The target was an adaptor protein ClpS core domain-containing protein from unclassified Lentisphaerota.

Target sequence: MAMPQPDSTHKTDTVTRKELNPICQVVLFNDEANSMEYVVLCLMQVFGHNLSIAAKIMYEAHHRGRAIAEVEDESPANHHLNQLHTHGLNACVERI

Starting nanobody, numbered sequentially along the chain: EVQLVESGGGLVQAGGSLRLSCVASGITSSGGLRAWYRQPPGNERDWVATIFEGFTMYADSVKGRFTVSRDNAKNTLYLQMNSLEPEDTATYYCWDFRRNIWGQGTLVTVSS

Folding the sequences together gives this model.
Amino acid sequence: MAMPQPDSTHKTDTVTRKELNPICQVVLFNDEANSMEYVVLCLMQVFGHNLSIAAKIMYEAHHRGRAIAEVEDESPANHHLNQLHTHGLNACVERI
Amino acid sequence: EVQLVESGGGLVQAGGSLRLSCVASGITSSGGLRAWYRQPPGNERDWVATIFEGFTMYADSVKGRFTVSRDNAKNTLYLQMNSLEPEDTATYYCWDFRRNIWGQGTLVTVSS
Repeated sequence: MAMPQPDSTHKTDTVTRKELNPICQVVLFNDEANSMEYVVLCLMQVFGHNLSIAAKIMYEAHHRGRAIAEVEDESPANHHLNQLHTHGLNACVERI
Repeated sequence: EVQLVESGGGLVQAGGSLRLSCVASGITSSGGLRAWYRQPPGNERDWVATIFEGFTMYADSVKGRFTVSRDNAKNTLYLQMNSLEPEDTATYYCWDFRRNIWGQGTLVTVSS
């Protein structure tokens, strides 16, 4: 007795997962309206970074105009972008 | 010249308490972000606590036991350490965010 076999068109691999939920970077831009301290606290609050990491991100954004705040899947990246915008910070999400 | 000087370290029994101080000189503004870090023997420097204006944040390992505070009139940062454990043994440093400067550190040894 043989059961019908489903078509083998379904794909479940790492490449497929990345295409459905691509890896992104959340980019923080230099901020001249908010204090450096406020930016650091926001990064700690939004991403759960410790002070050392948050400070490095803020310093890089200050000196180079932009810094990568986090690398993560697109869905959480957009959520965190919305939180940064709610705090009044200038940021975007870029696919890698 | 801007300097940070920690004091108040010493030998204490597990379960005991210490209060550390960090006096800043040459800094005219108050309310800036300040922090305590610690370096256990043979290990890297770890973040402990941060204060900015009225906001404080703590590393998970010290929450509920340590309290950071400051006296802006004296330009002094404090760390009250309660319920000390042997793993709290470290050199404790204060750090000024804006100037990215450190004090020389004060040693805390917690004996079991």

All structures and binding effects described here were computed rather than measured.

The first design was T50F/W95I/R98Y. In the starting nanobody, T50 in CDR2 grazed the target's L51, while in CDR3, W95 packed against that leucine and R98 formed a salt bridge with the target's E37. The variant was predicted to bind far less tightly, and had no reliable pose. Losing both a charge pair and a broad ring may have hurt, but the mutations could not be judged separately. The starting sequence remained the working design, the base for further mutations.

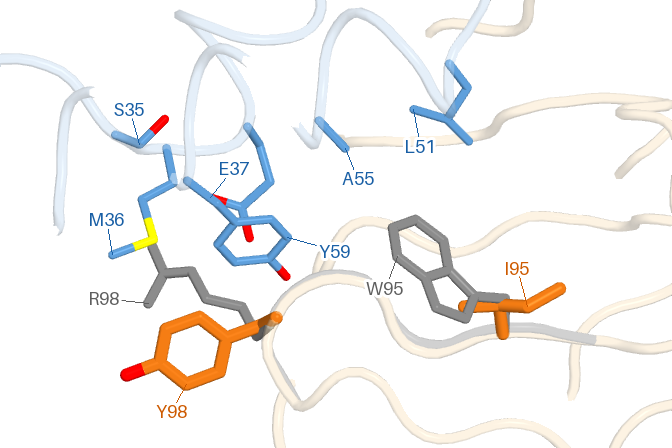
R98Y and W95I laid onto the earlier pose near target E37, L51 and Y59, with old side chains gray, new ones orange and target residues blue. Only one of the repeated predictions is pictured each time, with dashes for its possible hydrogen bonds; a bond that most other predictions lack is treated as absent in the text.

L33N changed a CDR1 leucine that rested on the target's E37 and L51. The result was a much looser predicted binder, with no dependable placement on the target. Asparagine is close to leucine in size but polar, which suggested that this spot needed a greasy side chain.

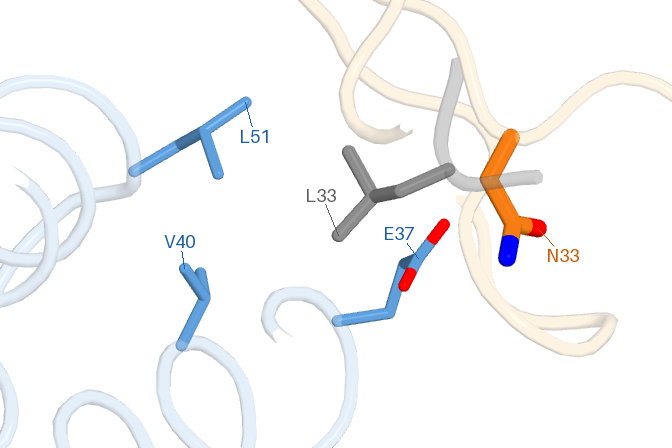
L33N beside target E37, V40 and L51.

L33F/F52Y/F97Y enlarged that leucine and added hydroxyls to two rings. F52 in CDR2 had touched the target's E37 and L41, and F97 in CDR3 had covered target M36, E37, V40, M58 and Y59. Predicted affinity came out far behind the working design, and the pose was uncertain. Crowding or a buried hydroxyl could have been responsible.

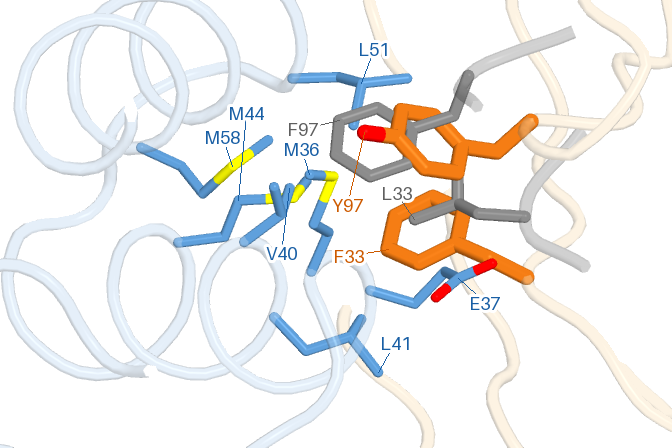
F97Y and L33F among target M36, E37, V40, L51 and M58.

G32Q/T50R/F52Y combined a change at G32, a CDR1 residue with no steady contact, with changes at T50 and F52, near the target's L51 and L41 respectively. The modelled complex seemed far more loosely bound, and no convincing pose emerged. A long, charged arginine may have been a poor neighbour for the target's leucine, though it was not tested alone.

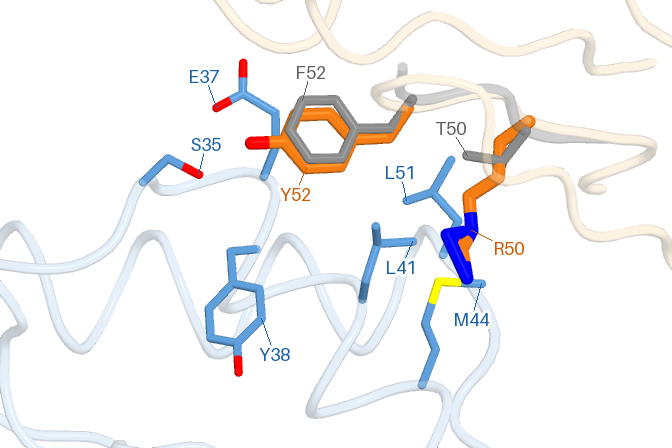
F52Y and T50R laid onto the earlier pose near target E37, L41 and L51.

T50D altered only the threonine that brushed the target's L51. This nanobody was expected to bind more loosely than the working design, and could not be placed with confidence. Even a marginal contact position may be sheltered enough to make a charge costly.

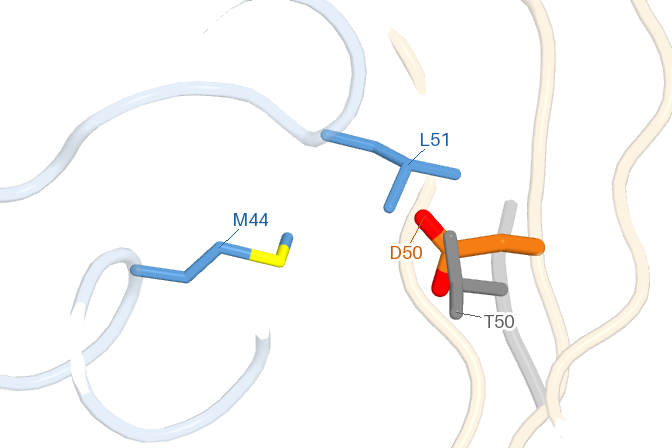
T50D near target M44 and L51.

L33D/T50A/F52V changed three residues that had lain against the target's E37, L41 and L51. Relative to the working design, it was a poorer predicted binder, again without a trustworthy pose. It removed hydrophobic surface and put an acid near the target's glutamate, either of which could have hurt.

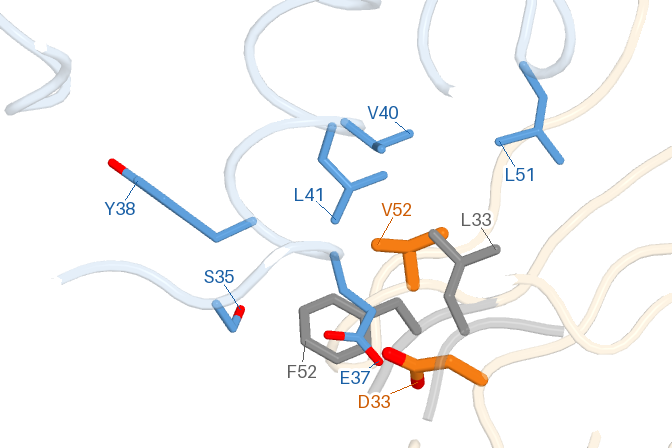
F52V and L33D laid onto the earlier pose beside target E37, L41 and L51.

Next came G31N/F52Y/M57R. G31 in CDR1 had no steady contact, F52 sat on the target's E37 and L41, and M57 in CDR2 leaned on target M44. The variant was predicted to bind more tightly and became the working design. Y52 kept the ring's packing and added a hydrogen bond to the target's S35. R57 still touched target M44 and hydrogen bonded to target Q45, while N31 made no lasting contact. The new polar bonds may have helped, though no single mutation could be credited.

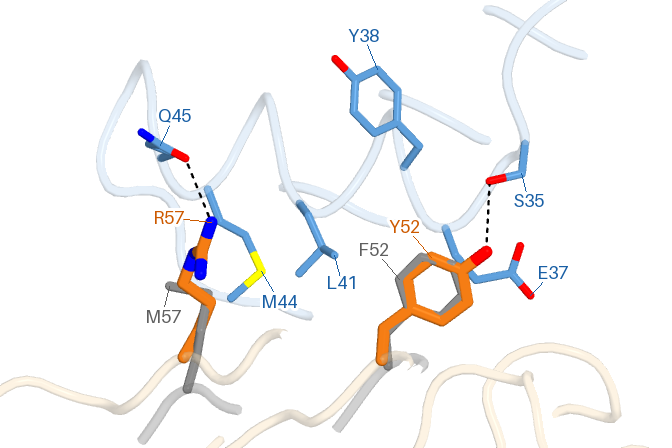
F52Y and M57R with target S35, E37, L41, M44 and Q45.

In F55Y/F97L/N100D, the outgoing F55 in CDR2 had touched the target's L41, and F97 had packed on target M36, E37, V40 and M58. N100 in CDR3 had no steady partner. The result was a tighter predicted binder, and all three mutations were carried forward.

L97 packed on target E37, V40, M58 and Y59, and its backbone hydrogen bonded to that tyrosine. D100 also reached the target's Y59, while Y55 had no regular contact. Elsewhere, the binder's W95 gained target A55 and Y59, and L33 gained a backbone hydrogen bond to target E37. In the framework, Y37 lost its packing on target L51, and W47 lost target M44 and N50. The nanobody seemed to have settled toward the target's Y59.

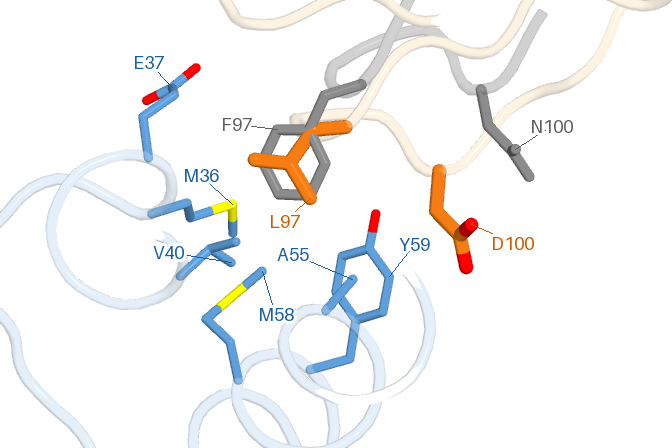
F97L and N100D near target E37, V40, M58 and Y59.

L97F restored the ring where leucine had contacted the target's E37, V40, M58 and Y59. Its predicted affinity came out behind the working design. F97 touched all of these plus target M36, and the framework contacts returned. However, the backbone hydrogen bonds from positions 33 and 97 vanished, as did W95's packing on target A55 and Y59. This reversal suggested that the smaller leucine allowed a better seating, so it stayed.

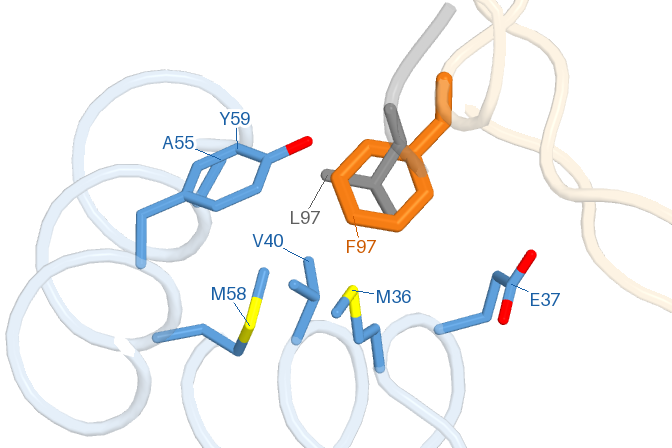
L97F among target M36, V40, A55, M58 and Y59.

G32S/Y52I/D100T replaced a glycine that skimmed the target's E37, the tyrosine on target E37 and L41, and the aspartate on target Y59. The computed complex seemed much more loosely bound and had no settled pose. Isoleucine may have been a poor substitute for a flat ring, but the other mutations could have mattered as much.

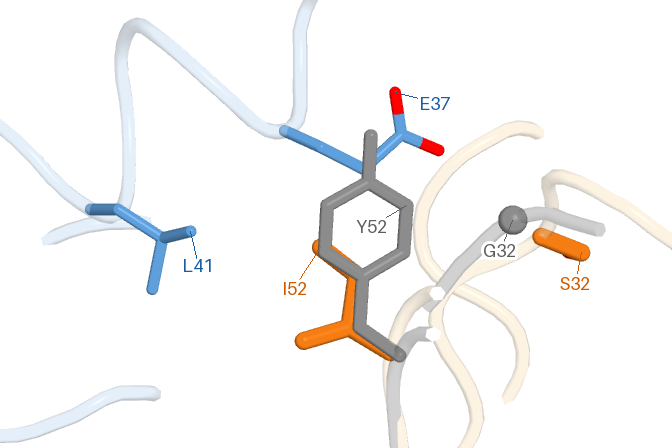
Y52I and G32S laid onto the earlier pose near target E37 and L41.

T50W/Y55W/L97V put tryptophans at T50, barely on the target's L51, and at Y55, which lacked a steady contact. It also shortened the leucine beside target V40, M58 and Y59. This nanobody was expected to bind far more loosely, and its placement was unreliable. Too much bulk at 50 or too little reach at 97 were both plausible causes.

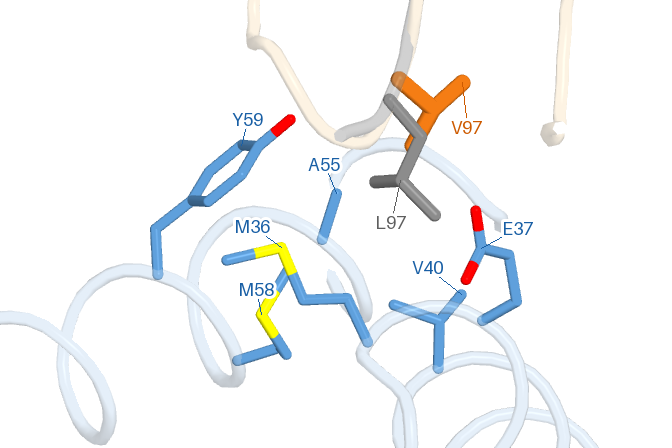
L97V laid onto the earlier pose near target V40, M58 and Y59.

Y52W/W95F/D100Y changed Y52, on the target's E37 and L41, along with W95, on target L51, A55 and Y59, and D100, also on that tyrosine. Relative to the working design, it was a roughly equivalent predicted binder, and was not adopted. W52 added target Y38, F95 kept only target L51, and Y100 stayed on target Y59. The binder's L33 and Y37 gained contacts, but L33 lost its backbone hydrogen bond and L97 lost target M58 and Y59. Gains and losses may have cancelled.

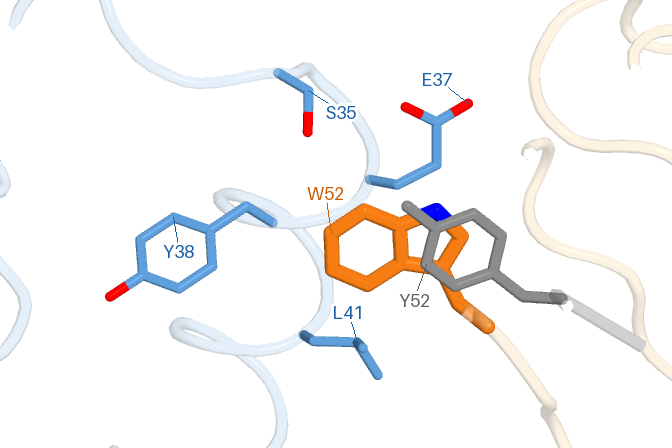
Y52W beside target E37, Y38 and L41.

G32S/R98K/D100T changed the glycine grazing the target's E37, the arginine paired with it, and the aspartate on target Y59. The variant was predicted to bind far less tightly. S32 still grazed the glutamate and K98 kept the salt bridge, but T100 hardly reached the tyrosine. W95 lost target A55 and Y59, and L33 lost its backbone hydrogen bond, although some packing appeared elsewhere. Keeping the charge pair was apparently not enough.

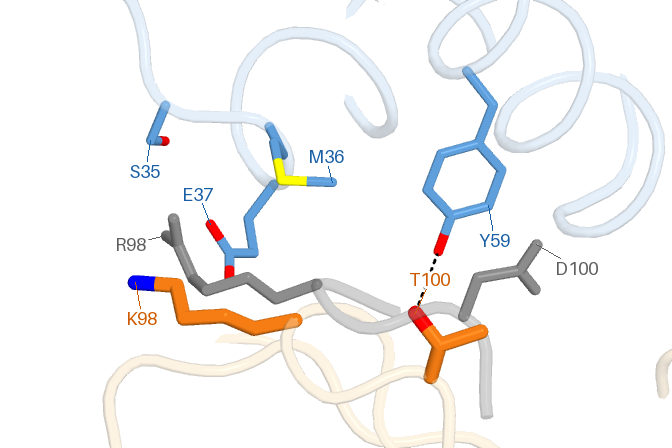
R98K and D100T near target E37 and Y59.

D100F changed only the aspartate against the target's Y59. The result was a much looser predicted binder. F100 still packed there, and the binder's Y37 regained target L51, but W95 lost target Y59 and L97 lost target M58. The ring may have disturbed its CDR3 neighbours. Since tyrosine had been tolerated here alongside other mutations, bulk alone was an incomplete explanation.

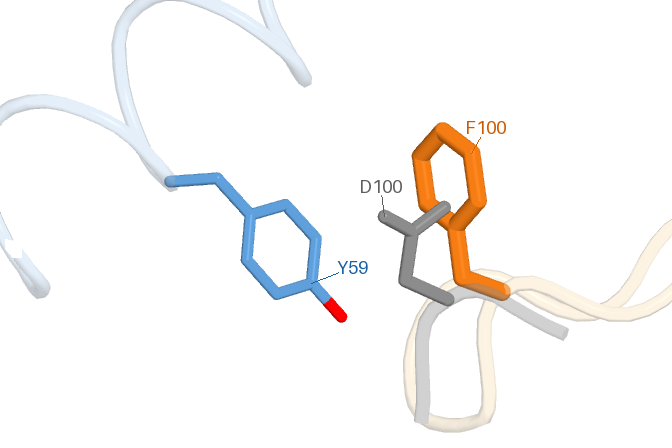
D100F against target Y59.

L97R placed a charge where leucine had nestled among the target's E37, V40, M58 and Y59. Predicted affinity came out far behind, with no credible pose. Despite the nearby glutamate, this patch was mostly nonpolar, and burying an arginine in it was probably costly.

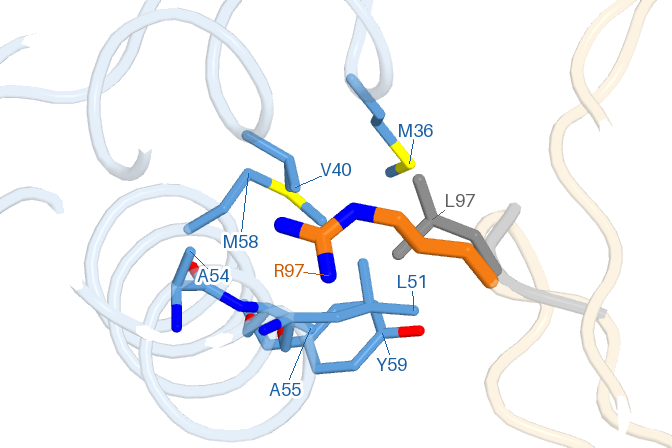
L97R laid onto the earlier pose among target M36, V40, A55, M58 and Y59.

Y52K replaced the ring lying on the target's E37 and L41. The modelled complex seemed far more loosely bound, and its geometry was uncertain. Lysine could in principle pair with the glutamate, but broad aromatic packing appeared to matter more here.

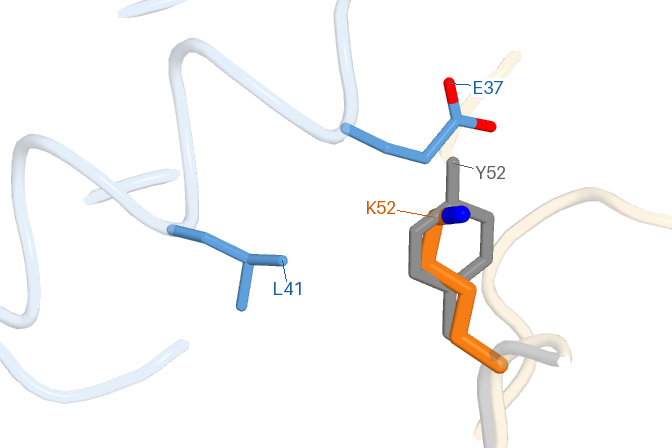
Y52K laid onto the earlier pose beside target E37 and L41.

Y52F/Y55P/R98I changed that same ring, the Y55 that lacked a steady partner, and the arginine bridging to the target's E37. This nanobody was expected to bind far more loosely and had no reliable pose. Phenylalanine had served at 52 in the starting design, so the lost charge or a proline distorting CDR2 seemed likelier causes.

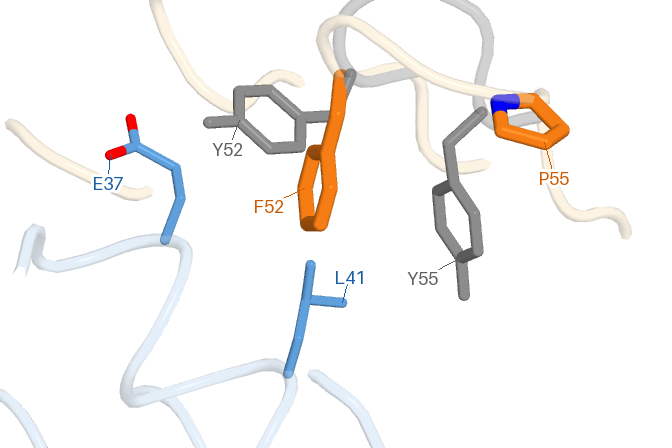
Y52F and Y55P laid onto the earlier pose near target E37 and L41.

R57D reversed the charge of a CDR2 residue that by then had no steady target contact. Relative to the working design, it was a better predicted binder, and it was kept. D57 made no steady contact either, so the contacts did not explain the gain.

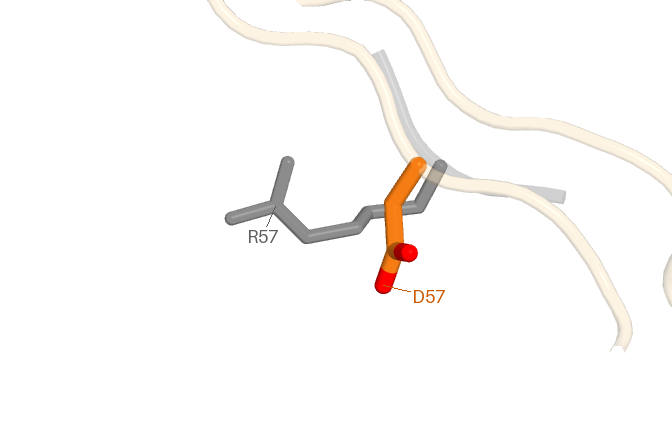
R57D, with no target residue close enough to be drawn.

That made the best design overall G31N/F52Y/F55Y/M57D/F97L/N100D, counted from the starting nanobody. It was predicted to bind far more tightly than the start, with a confidently modelled interface.

Final sequence: EVQLVESGGGLVQAGGSLRLSCVASGITSSNGLRAWYRQPPGNERDWVATIYEGYTDYADSVKGRFTVSRDNAKNTLYLQMNSLEPEDTATYYCWDLRRDIWGQGTLVTVSS

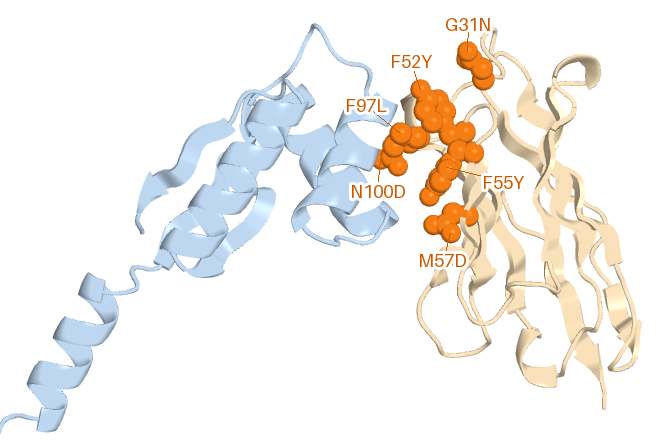
The whole final complex, with the target pale blue, the binder pale orange and side chains that differ from the start as orange spheres.

The predictions favored a binder that covered the target's helical surface from M36 to Y59 with well-fitted hydrophobic side chains. The clearest preferences were leucine at binder position 33, against target E37 and L51, and leucine at 97, against target M36, E37, V40, M58 and Y59. Each also made a backbone hydrogen bond, to target E37 and Y59 respectively. Position 52 suited an aromatic ring over target E37 and L41.

The best design also kept W95 across target L51, A55 and Y59, the framework's Y37 on target L51 and S52, and R98 paired with target E37, though none was tested alone. Aspartate was favored over phenylalanine at binder position 100, beside target Y59, and over arginine at 57, away from steady contact.

On the binder, the predictions argued against asparagine at 33, aspartate at 50, lysine at 52, and arginine or the bulkier phenylalanine at 97. Even beside the target's E37, they favored close packing over an extra positive charge.